# Editing a minibinder against a YCII-related domain-containing protein

The target is a YCII-related domain-containing protein.

Target sequence: MRYMLILHADEVAGAAIPPEQMKAAMDQMGAYAQALEKAGAFIATEALDFAAKGSLVSVRDGETQVQDGPFVESREQFGGYFIIEAANEDEARQWAARCPAAFWGTIEVRRIRDRSEY

Starting binder sequence: NNPHSAAFTLSLALNHLFNGAAAETGSLSAALEAIESLDISKLREILKKAYEQMGVKKEEAEELAEKVPEEEIVKTANDYKDAMEKVVKSQ

Predicted complex (target, then binder):
């Protein structure tokens, strides 16, 4: 089964950390991705730009509406993800607990529905 | 979290070692044993190196690592081991 590990972090605090500390964090995230690959569990990862730089788009009564992000007012914002292969949610949570980002933020674990389910 | 907190810094460094050992051995149990085998002297060295990797100068990193009470180092390492033991044994 596929799971999305949704990384939430305080973007203000993250923007304030020194470059060397950011590099060390990224190196640890790289080692984590390698651990996923060695286990055959890695599918994808991406880092996103800050939520406030994003756009929110909807269509109401035929009219396109555009607003600046973030979608939700929260201290922690969605800033990146992993997509992994895991046998069940317990395995996916184990991977989430091993993610370096769980130490400075919160990882939301969501099962990706198979296309046959909908 | 405080980037110079000994508990935060050591926990993150131990997690990095755990993931590396798990990747190299293909075994979560072996990776946990590697963490469990670390004595206080090795834990202080890991903490010192973690400060250096965060950009702290070597002399300051050694001073910071030596000033942390042994009780805090042991507690942090035990808390990490206990958390990872649950991860390993849920397999």
């Amino acid at each position: 089964m596929r799971y999305m590990l949704i990384l939430h972090a305080d973007e203000v605090a993250g923007a304030a950390i020194p470059p060397e500390q950011m590099k060390a964090a990224m190196d640890q995230m790289g080692a984590y991705a390698q651990a996923l690959e060695k286990a055959g569990a890695f599918i994808a990862t991406e880092a996103l730009d800050f939520a406030a730089k994003g756009s929110l788009v909807s269509v109401r009564d035929g009219e396109t509406q555009v607003q600046d992000g973030p979608f939700v007012e929260s201290r922690e914002q969605f800033g990146g993800y992993f997509i992994i292969e895991a046998a069940n949610e317990d395995e996916a949570r184990q991977w989430a607990a091993r993610c370096p980002a769980a130490f400075w933020g919160t990882i939301e674990v969501r099962r990706i529905r198979d296309r046959s389910e909908y | 979290n405080n980037p110079h907190s000994a508990a935060f810094t050591l926990s993150l460094a131990l997690n990095h070692l755990f993931n590396g050992a798990a990747a190299e051995t293909g075994s979560l149990s072996a990776a946990l044993e590697a963490i469990e085998s670390l004595d206080i002297s090795k834990l202080r060295e890991i903490l010192k190196k973690a400060y250096e990797q965060m950009g702290v100068k070597k002399e300051e990193a050694e001073e910071l690592a030596e000033k942390v009470p042994e009780e805090e180092i042991v507690k942090t390492a035990n808390d990490y081991k206990d958390a990872m033991e649950k991860v390993v044994k849920s397999q």

All structures here are computed, and every effect on binding is a prediction that no experiment has checked.

## Step 1: Asn1 and Ala23

The binder takes glycine in place of Asn1 and asparagine in place of Ala23, and the predicted effect is neutral. Position 1 has no stable contact either way, while position 23, on helix 1, trades target Ala35 for Lys38. Binder Tyr80 gains contact with target Phe103, and the hydrogen bond to target Gln94 passes from binder Ser90 to the backbone of Val87. These exchanges seem to cancel, and the starting design remains the parent.

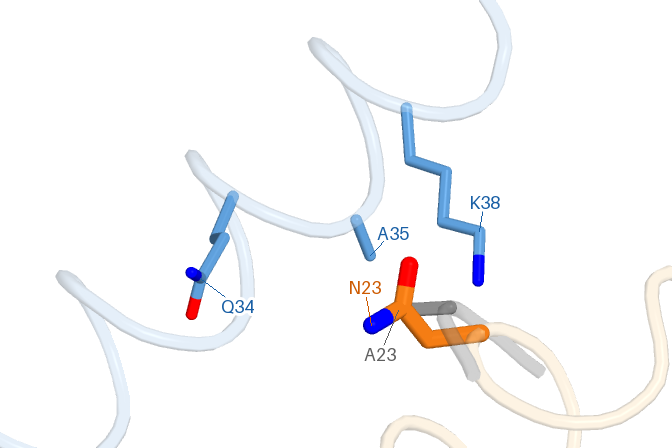
Asparagine (orange) in place of binder Ala23 (gray), with target Gln34, Ala35 and Lys38 (blue). The close-ups each come from a single predicted structure, whose polar contacts are dashed; the text follows the consensus of the predictions, so the two can differ.

## Step 2: His16 and Asn19

Tyrosine in place of His16, with glutamine in place of Asn19, is predicted to diminish binding sharply. In the parent's helix 1, His16 rests on target Gln28, while Asn19 lies against target Tyr32 and hydrogen-bonds to both backbone and side chain of Arg98. The variant cannot be placed reliably. Glutamine's extra methylene may push the amide out of register, though the tyrosine could also be responsible.

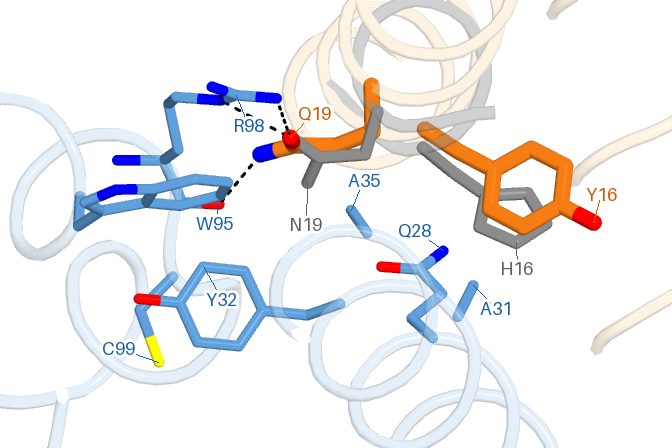
Glutamine and tyrosine in place of binder Asn19 and His16, with target Gln28, Tyr32 and Arg98.

## Step 3: Leu12 and His16

With glutamine in place of Leu12 and phenylalanine in place of His16, the predicted effect is strongly negative. Leu12 sits among target Gln28, Pro100, Phe103 and Trp104, a largely hydrophobic patch that probably repays little of the cost of burying an amide. Phenylalanine also removes histidine's polar nitrogens beside target Gln28. No dependable complex emerges to help separate the two.

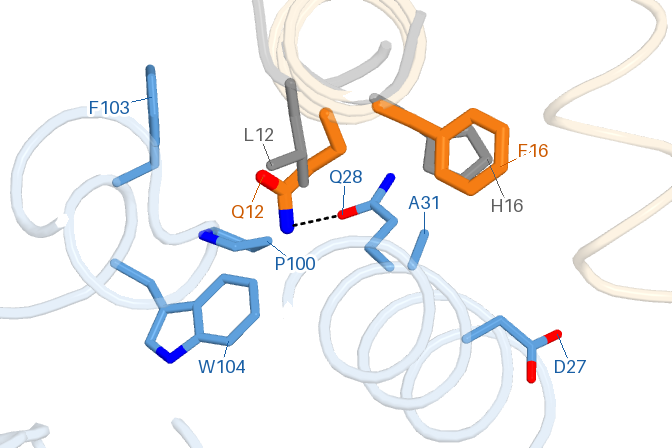
Glutamine and phenylalanine in place of binder Leu12 and His16, with target Gln28, Pro100, Phe103 and Trp104.

## Step 4: Pro3 and Asn15

Threonine in place of Pro3 and histidine in place of Asn15 have a large negative predicted effect. Pro3 is a loop residue without a steady partner, whereas Asn15, on helix 1, hydrogen-bonds to the backbone of target Arg98 and touches Phe103. The new binding mode is uncertain, but I suspect the histidine, whose ring may not reproduce that bond's geometry.

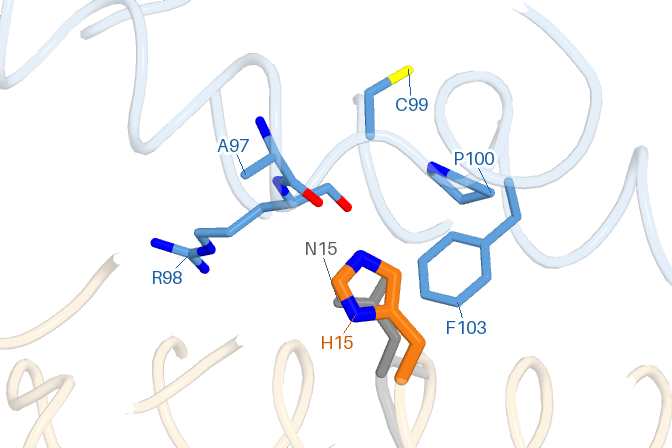
Histidine in place of binder Asn15, with target Arg98, Pro100 and Phe103.

## Step 5: Leu28 and Gly55

Phenylalanine in place of Leu28 and proline in place of Gly55 are predicted to diminish binding. Both sites are peripheral: Leu28, on helix 2, grazes target Arg98, and Gly55, in a loop, just reaches target Glu20. These faint contacts explain little, and the variant has no trustworthy placement. Proline might forbid a loop conformation that glycine allows.

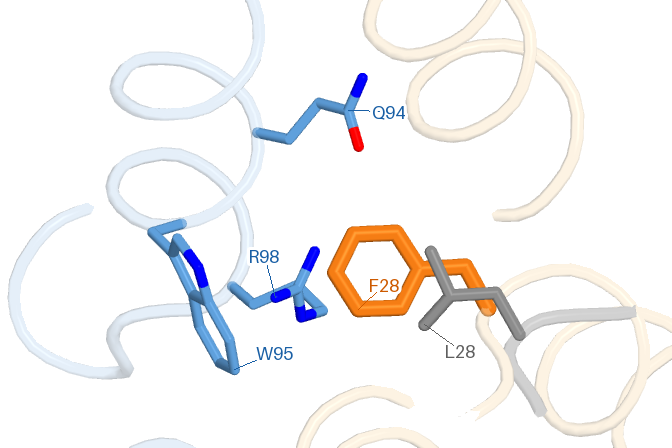
Phenylalanine in place of binder Leu28, with target Gln94, Trp95 and Arg98.

## Step 6: Asn15 and Ala83

The predicted effect of leucine in place of Asn15 and lysine in place of Ala83 is strongly negative. Ala83, on helix 5, makes no lasting contact. Leucine is about the size of asparagine, but its side chain cannot hydrogen-bond to the backbone of target Arg98. That loss is the likelier cause, although the modeled complex is too uncertain to show it.

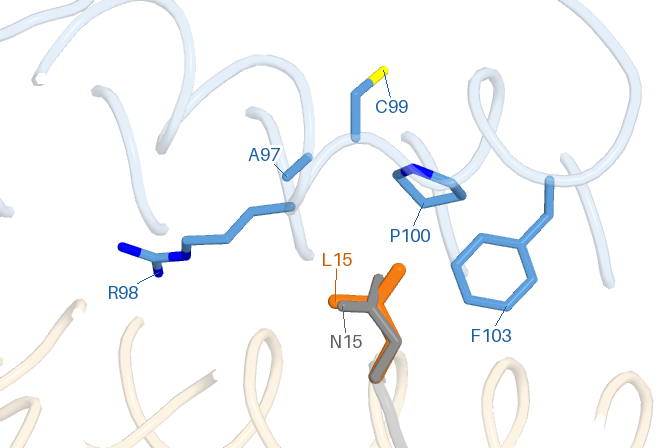
Leucine in place of binder Asn15, with target Arg98, Pro100 and Phe103.

## Step 7: Ser11 and Val87

Glutamate goes in place of Ser11 and leucine in place of Val87, and the predicted effect is negative. Position 11, on helix 1, still meets target Phe103, and position 87, on helix 5, keeps target Gln94 and adds Arg98. The contacts alone therefore do not explain the decline. A carboxylate against an aromatic ring may carry a desolvation cost.

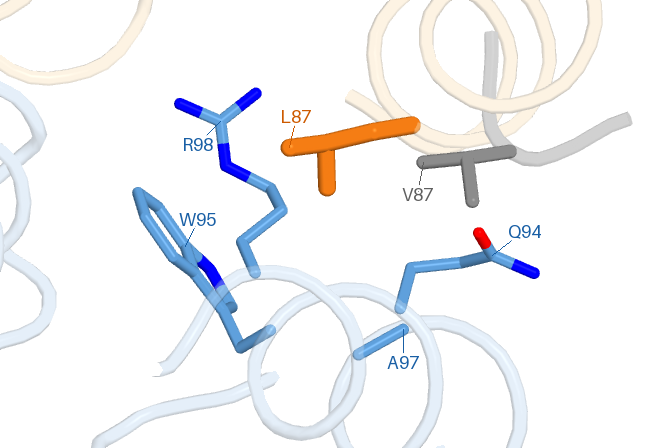
Leucine in place of binder Val87, with target Gln94, Trp95, Ala97 and Arg98.

## Step 8: Phe8 and Phe18

Tyrosine in place of both Phe8 and Phe18 is predicted to boost binding greatly. These helix 1 rings keep their partners, position 8 against target Phe103 and position 18 against target Arg98. No new hydrogen bond appears, so the contacts leave the gain unexplained. Perhaps hydroxyls suit partly exposed sites, but neither edit can be credited alone. Both are carried forward in the new parent.

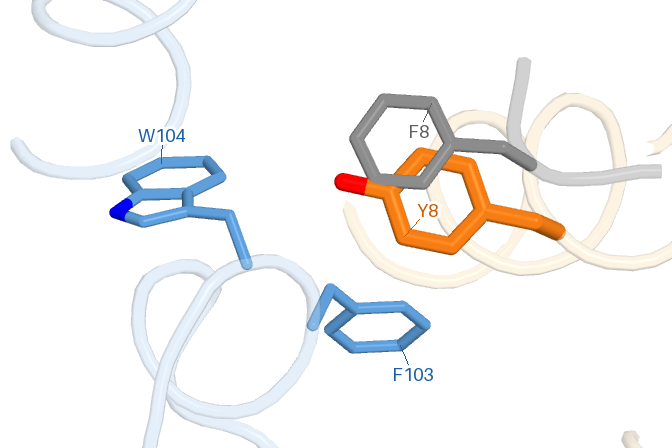
Tyrosine in place of binder Phe8, with target Phe103 and Trp104.

## Step 9: Asn19 and Met54

For isoleucine in place of Asn19 and glutamine in place of Met54, the predicted effect is strongly negative. Met54, on helix 3, only brushes target Gln21. Asn19 fits against target Ala31 and Tyr32 and makes hydrogen bonds to Arg98 that an isoleucine side chain cannot supply. Their loss plausibly explains why the variant finds no well-defined position.

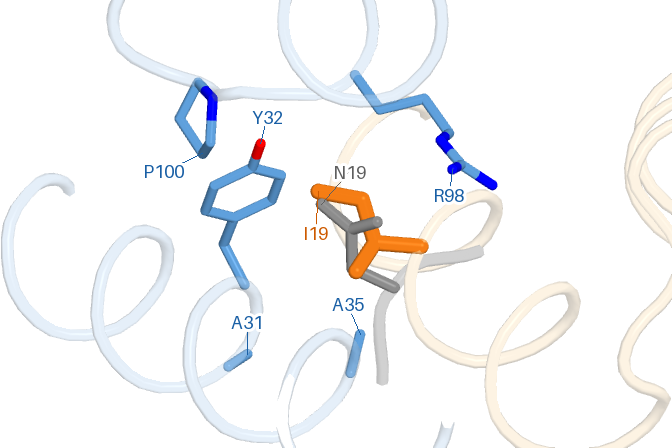
Isoleucine in place of binder Asn19, with target Ala31, Tyr32 and Arg98.

## Step 10: Ala23 and Ser90

Valine in place of Ala23, together with glutamate in place of Ser90, is predicted to diminish binding greatly. Valine keeps alanine's contacts with target Gln34 and Ala35. In the binder's tail, Glu90 loses serine's hydrogen bond to target Gln94 and sits near the target's Asp90. Charge repulsion is a reasonable inference, and valine's lower helix propensity may add to it.

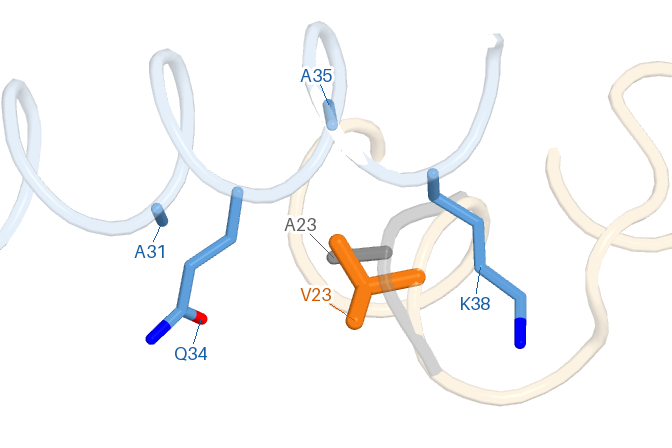
Valine in place of binder Ala23, with target Ala31, Gln34, Ala35 and Lys38.

## Step 11: Leu12 and Ala23

Tyrosine in place of Leu12 and isoleucine in place of Ala23 give a large negative predicted effect. With no reliable arrangement for the variant, we can only reason from the parent. Tyrosine may be too long and polar for the site at target Pro100, Phe103 and Trp104, while β-branched isoleucine may sit poorly in the helix facing target Gln34 and Ala35.

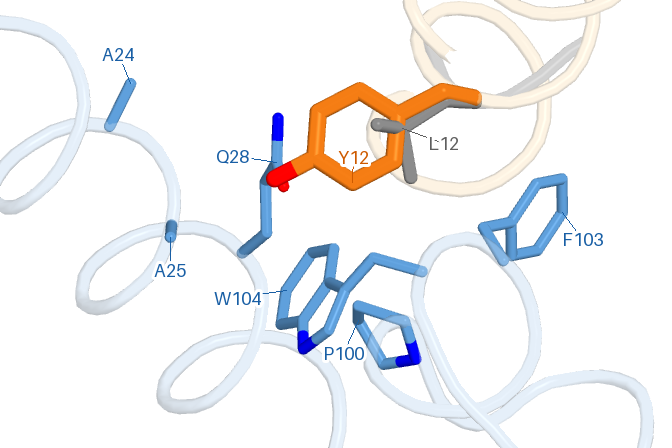
Tyrosine in place of binder Leu12, superposed on the parent's pose, with target Gln28, Pro100, Phe103 and Trp104.

## Step 12: Ala22 and Met84

Valine in place of both Ala22 and Met84 is predicted to diminish binding. Val22 settles against target Ala35, which alanine hardly reaches, and Val84, on helix 5, retains contact with target Arg98. Elsewhere, however, binder Leu12, Ala23 and Ser90 lose target Trp104, Ala35 and Gln94, respectively. The local gain may come at the price of shifting the whole binder.

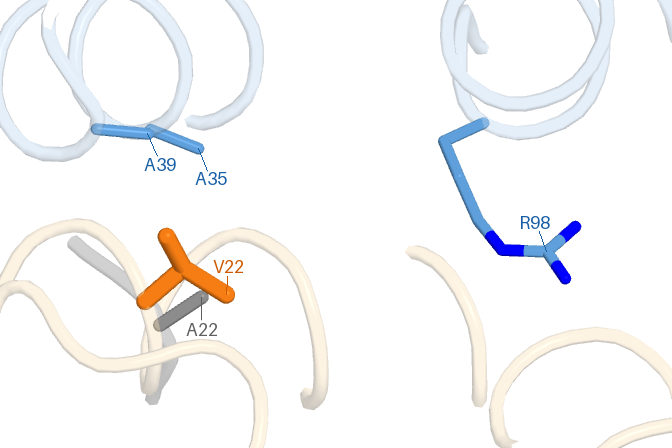
Valine in place of binder Ala22, with target Ala35, Ala39 and Arg98.

## Step 13: Asn15 and Leu28

Histidine in place of Asn15 now accompanies phenylalanine in place of Leu28, and the predicted effect is strongly negative. The docking is again unresolved. In the parent, Leu28 merely skims target Arg98, whereas Asn15 bonds to its backbone. Replacing Asn15 has now fared very poorly alongside three different edits, which points to that short amide.

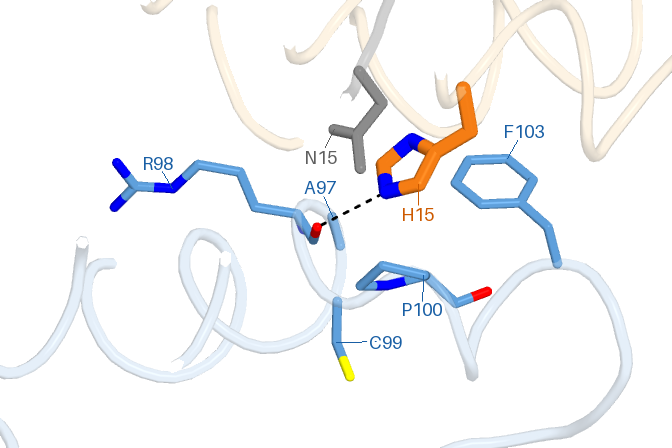
Histidine in place of binder Asn15, with target Ala97, Arg98 and Phe103.

## Step 14: Asn19 and Gln53

Glutamine in place of Asn19 and lysine in place of Gln53 are predicted to diminish binding steeply. Gln53, on helix 3, contacts target Ala24 in the parent; the variant's contacts cannot be assigned. Lysine may contribute, but the echo of step 2 suggests that bonding to target Arg98 depends on asparagine's length as well as its amide.

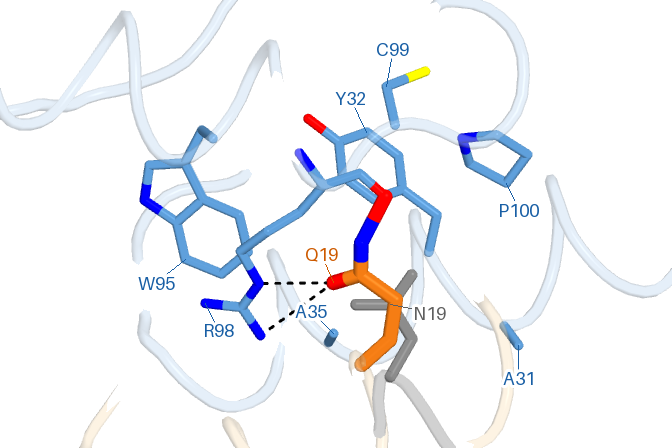
Glutamine in place of binder Asn19, with target Ala31, Tyr32 and Arg98.

## Step 15: Leu12 and Tyr18

With valine in place of Leu12 and glutamine in place of Tyr18, the predicted effect is strongly negative. No convincing complex results. Valine is hydrophobic but probably too short to span target Pro100, Phe103 and Trp104 as leucine does. Glutamine also removes the ring lying against target Arg98, at a cost this pair cannot isolate.

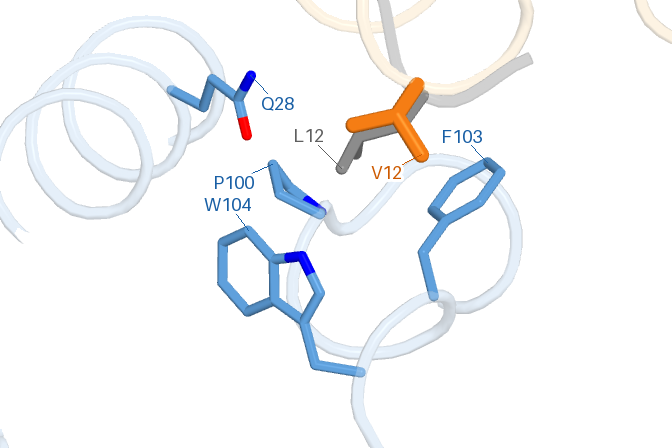
Valine in place of binder Leu12, with target Gln28, Pro100, Phe103 and Trp104.

## Step 16: Tyr18 and Leu28

Methionine in place of Tyr18 and tyrosine in place of Leu28 are predicted to boost binding. Met18 has no steady partner, but Tyr28 reaches from helix 2 onto target Trp95 and Arg98, apparently taking over the old ring's role. Aromatic faces generally pack well with indole and guanidinium groups.

Binder Val87 gains target Ala97, and binder Val88 gains target Gln94. Meanwhile, binder Asn15 and Met84 stop packing against target Arg98, and binder Gln53 leaves target Ala24. Phenylalanine at position 28 came with different companion edits, so the comparison does not single out the hydroxyl. Both edits are kept.

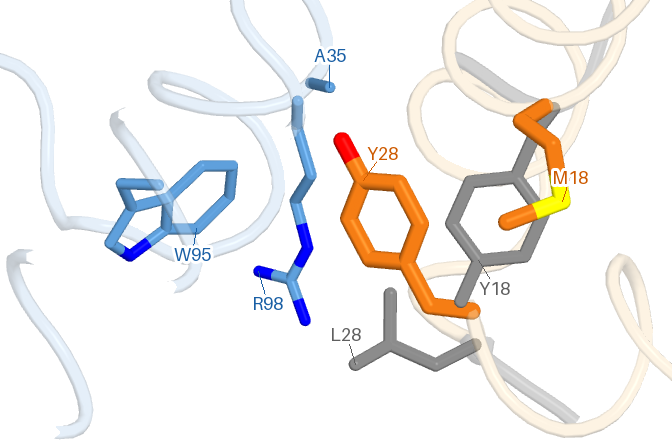
Tyrosine and methionine in place of binder Leu28 and Tyr18, with target Ala35, Trp95 and Arg98.

## What this target wants from a binder

The best design comes from step 16. It differs from the start by Tyr8, Met18 and Tyr28, and the overall predicted effect is strongly positive.

Final binder sequence: NNPHSAAYTLSLALNHLMNGAAAETGSYSAALEAIESLDISKLREILKKAYEQMGVKKEEAEELAEKVPEEEIVKTANDYKDAMEKVVKSQ

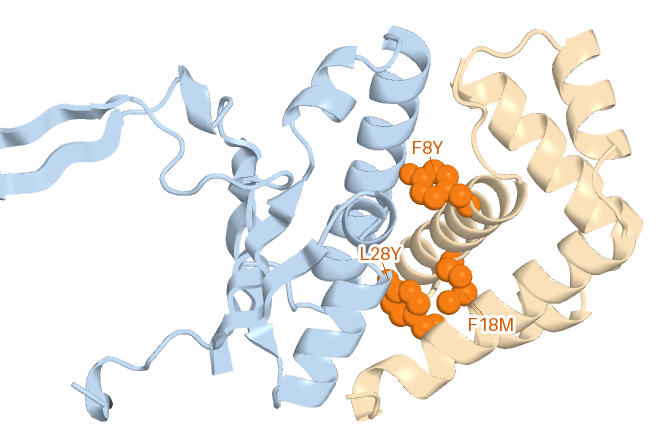
The final complex, with the target pale blue, the binder pale orange and side chains that differ from the start as orange spheres.

The predictions favor an interface built on helix 1. Binder Leu12 supplies a medium-sized hydrophobe for target Pro100, Phe103 and Trp104, and binder Asn15 and Asn19 offer short amides to the backbone of target Arg98. Every variant that replaces one of these three is predicted to bind far more weakly, though each carries a second edit.

Around that core, the models favor tyrosine at binder position 8 against target Phe103, and another tyrosine against target Arg98, best supplied from position 28 with methionine at 18. Binder His16 stays beside target Gln28, and a small Ala23 faces target Gln34 and Ala35, with asparagine apparently tolerated there. The nonpolar Met84, Val87 and Val88 of helix 5 cover target Gln94 and Ala97.

The predictions argue chiefly against changing the size or polarity of binder positions 12, 15 and 19. More tentatively, they disfavor β-branched residues at 22 and 23, proline at 55, and glutamate beside target Phe103 or Asp90.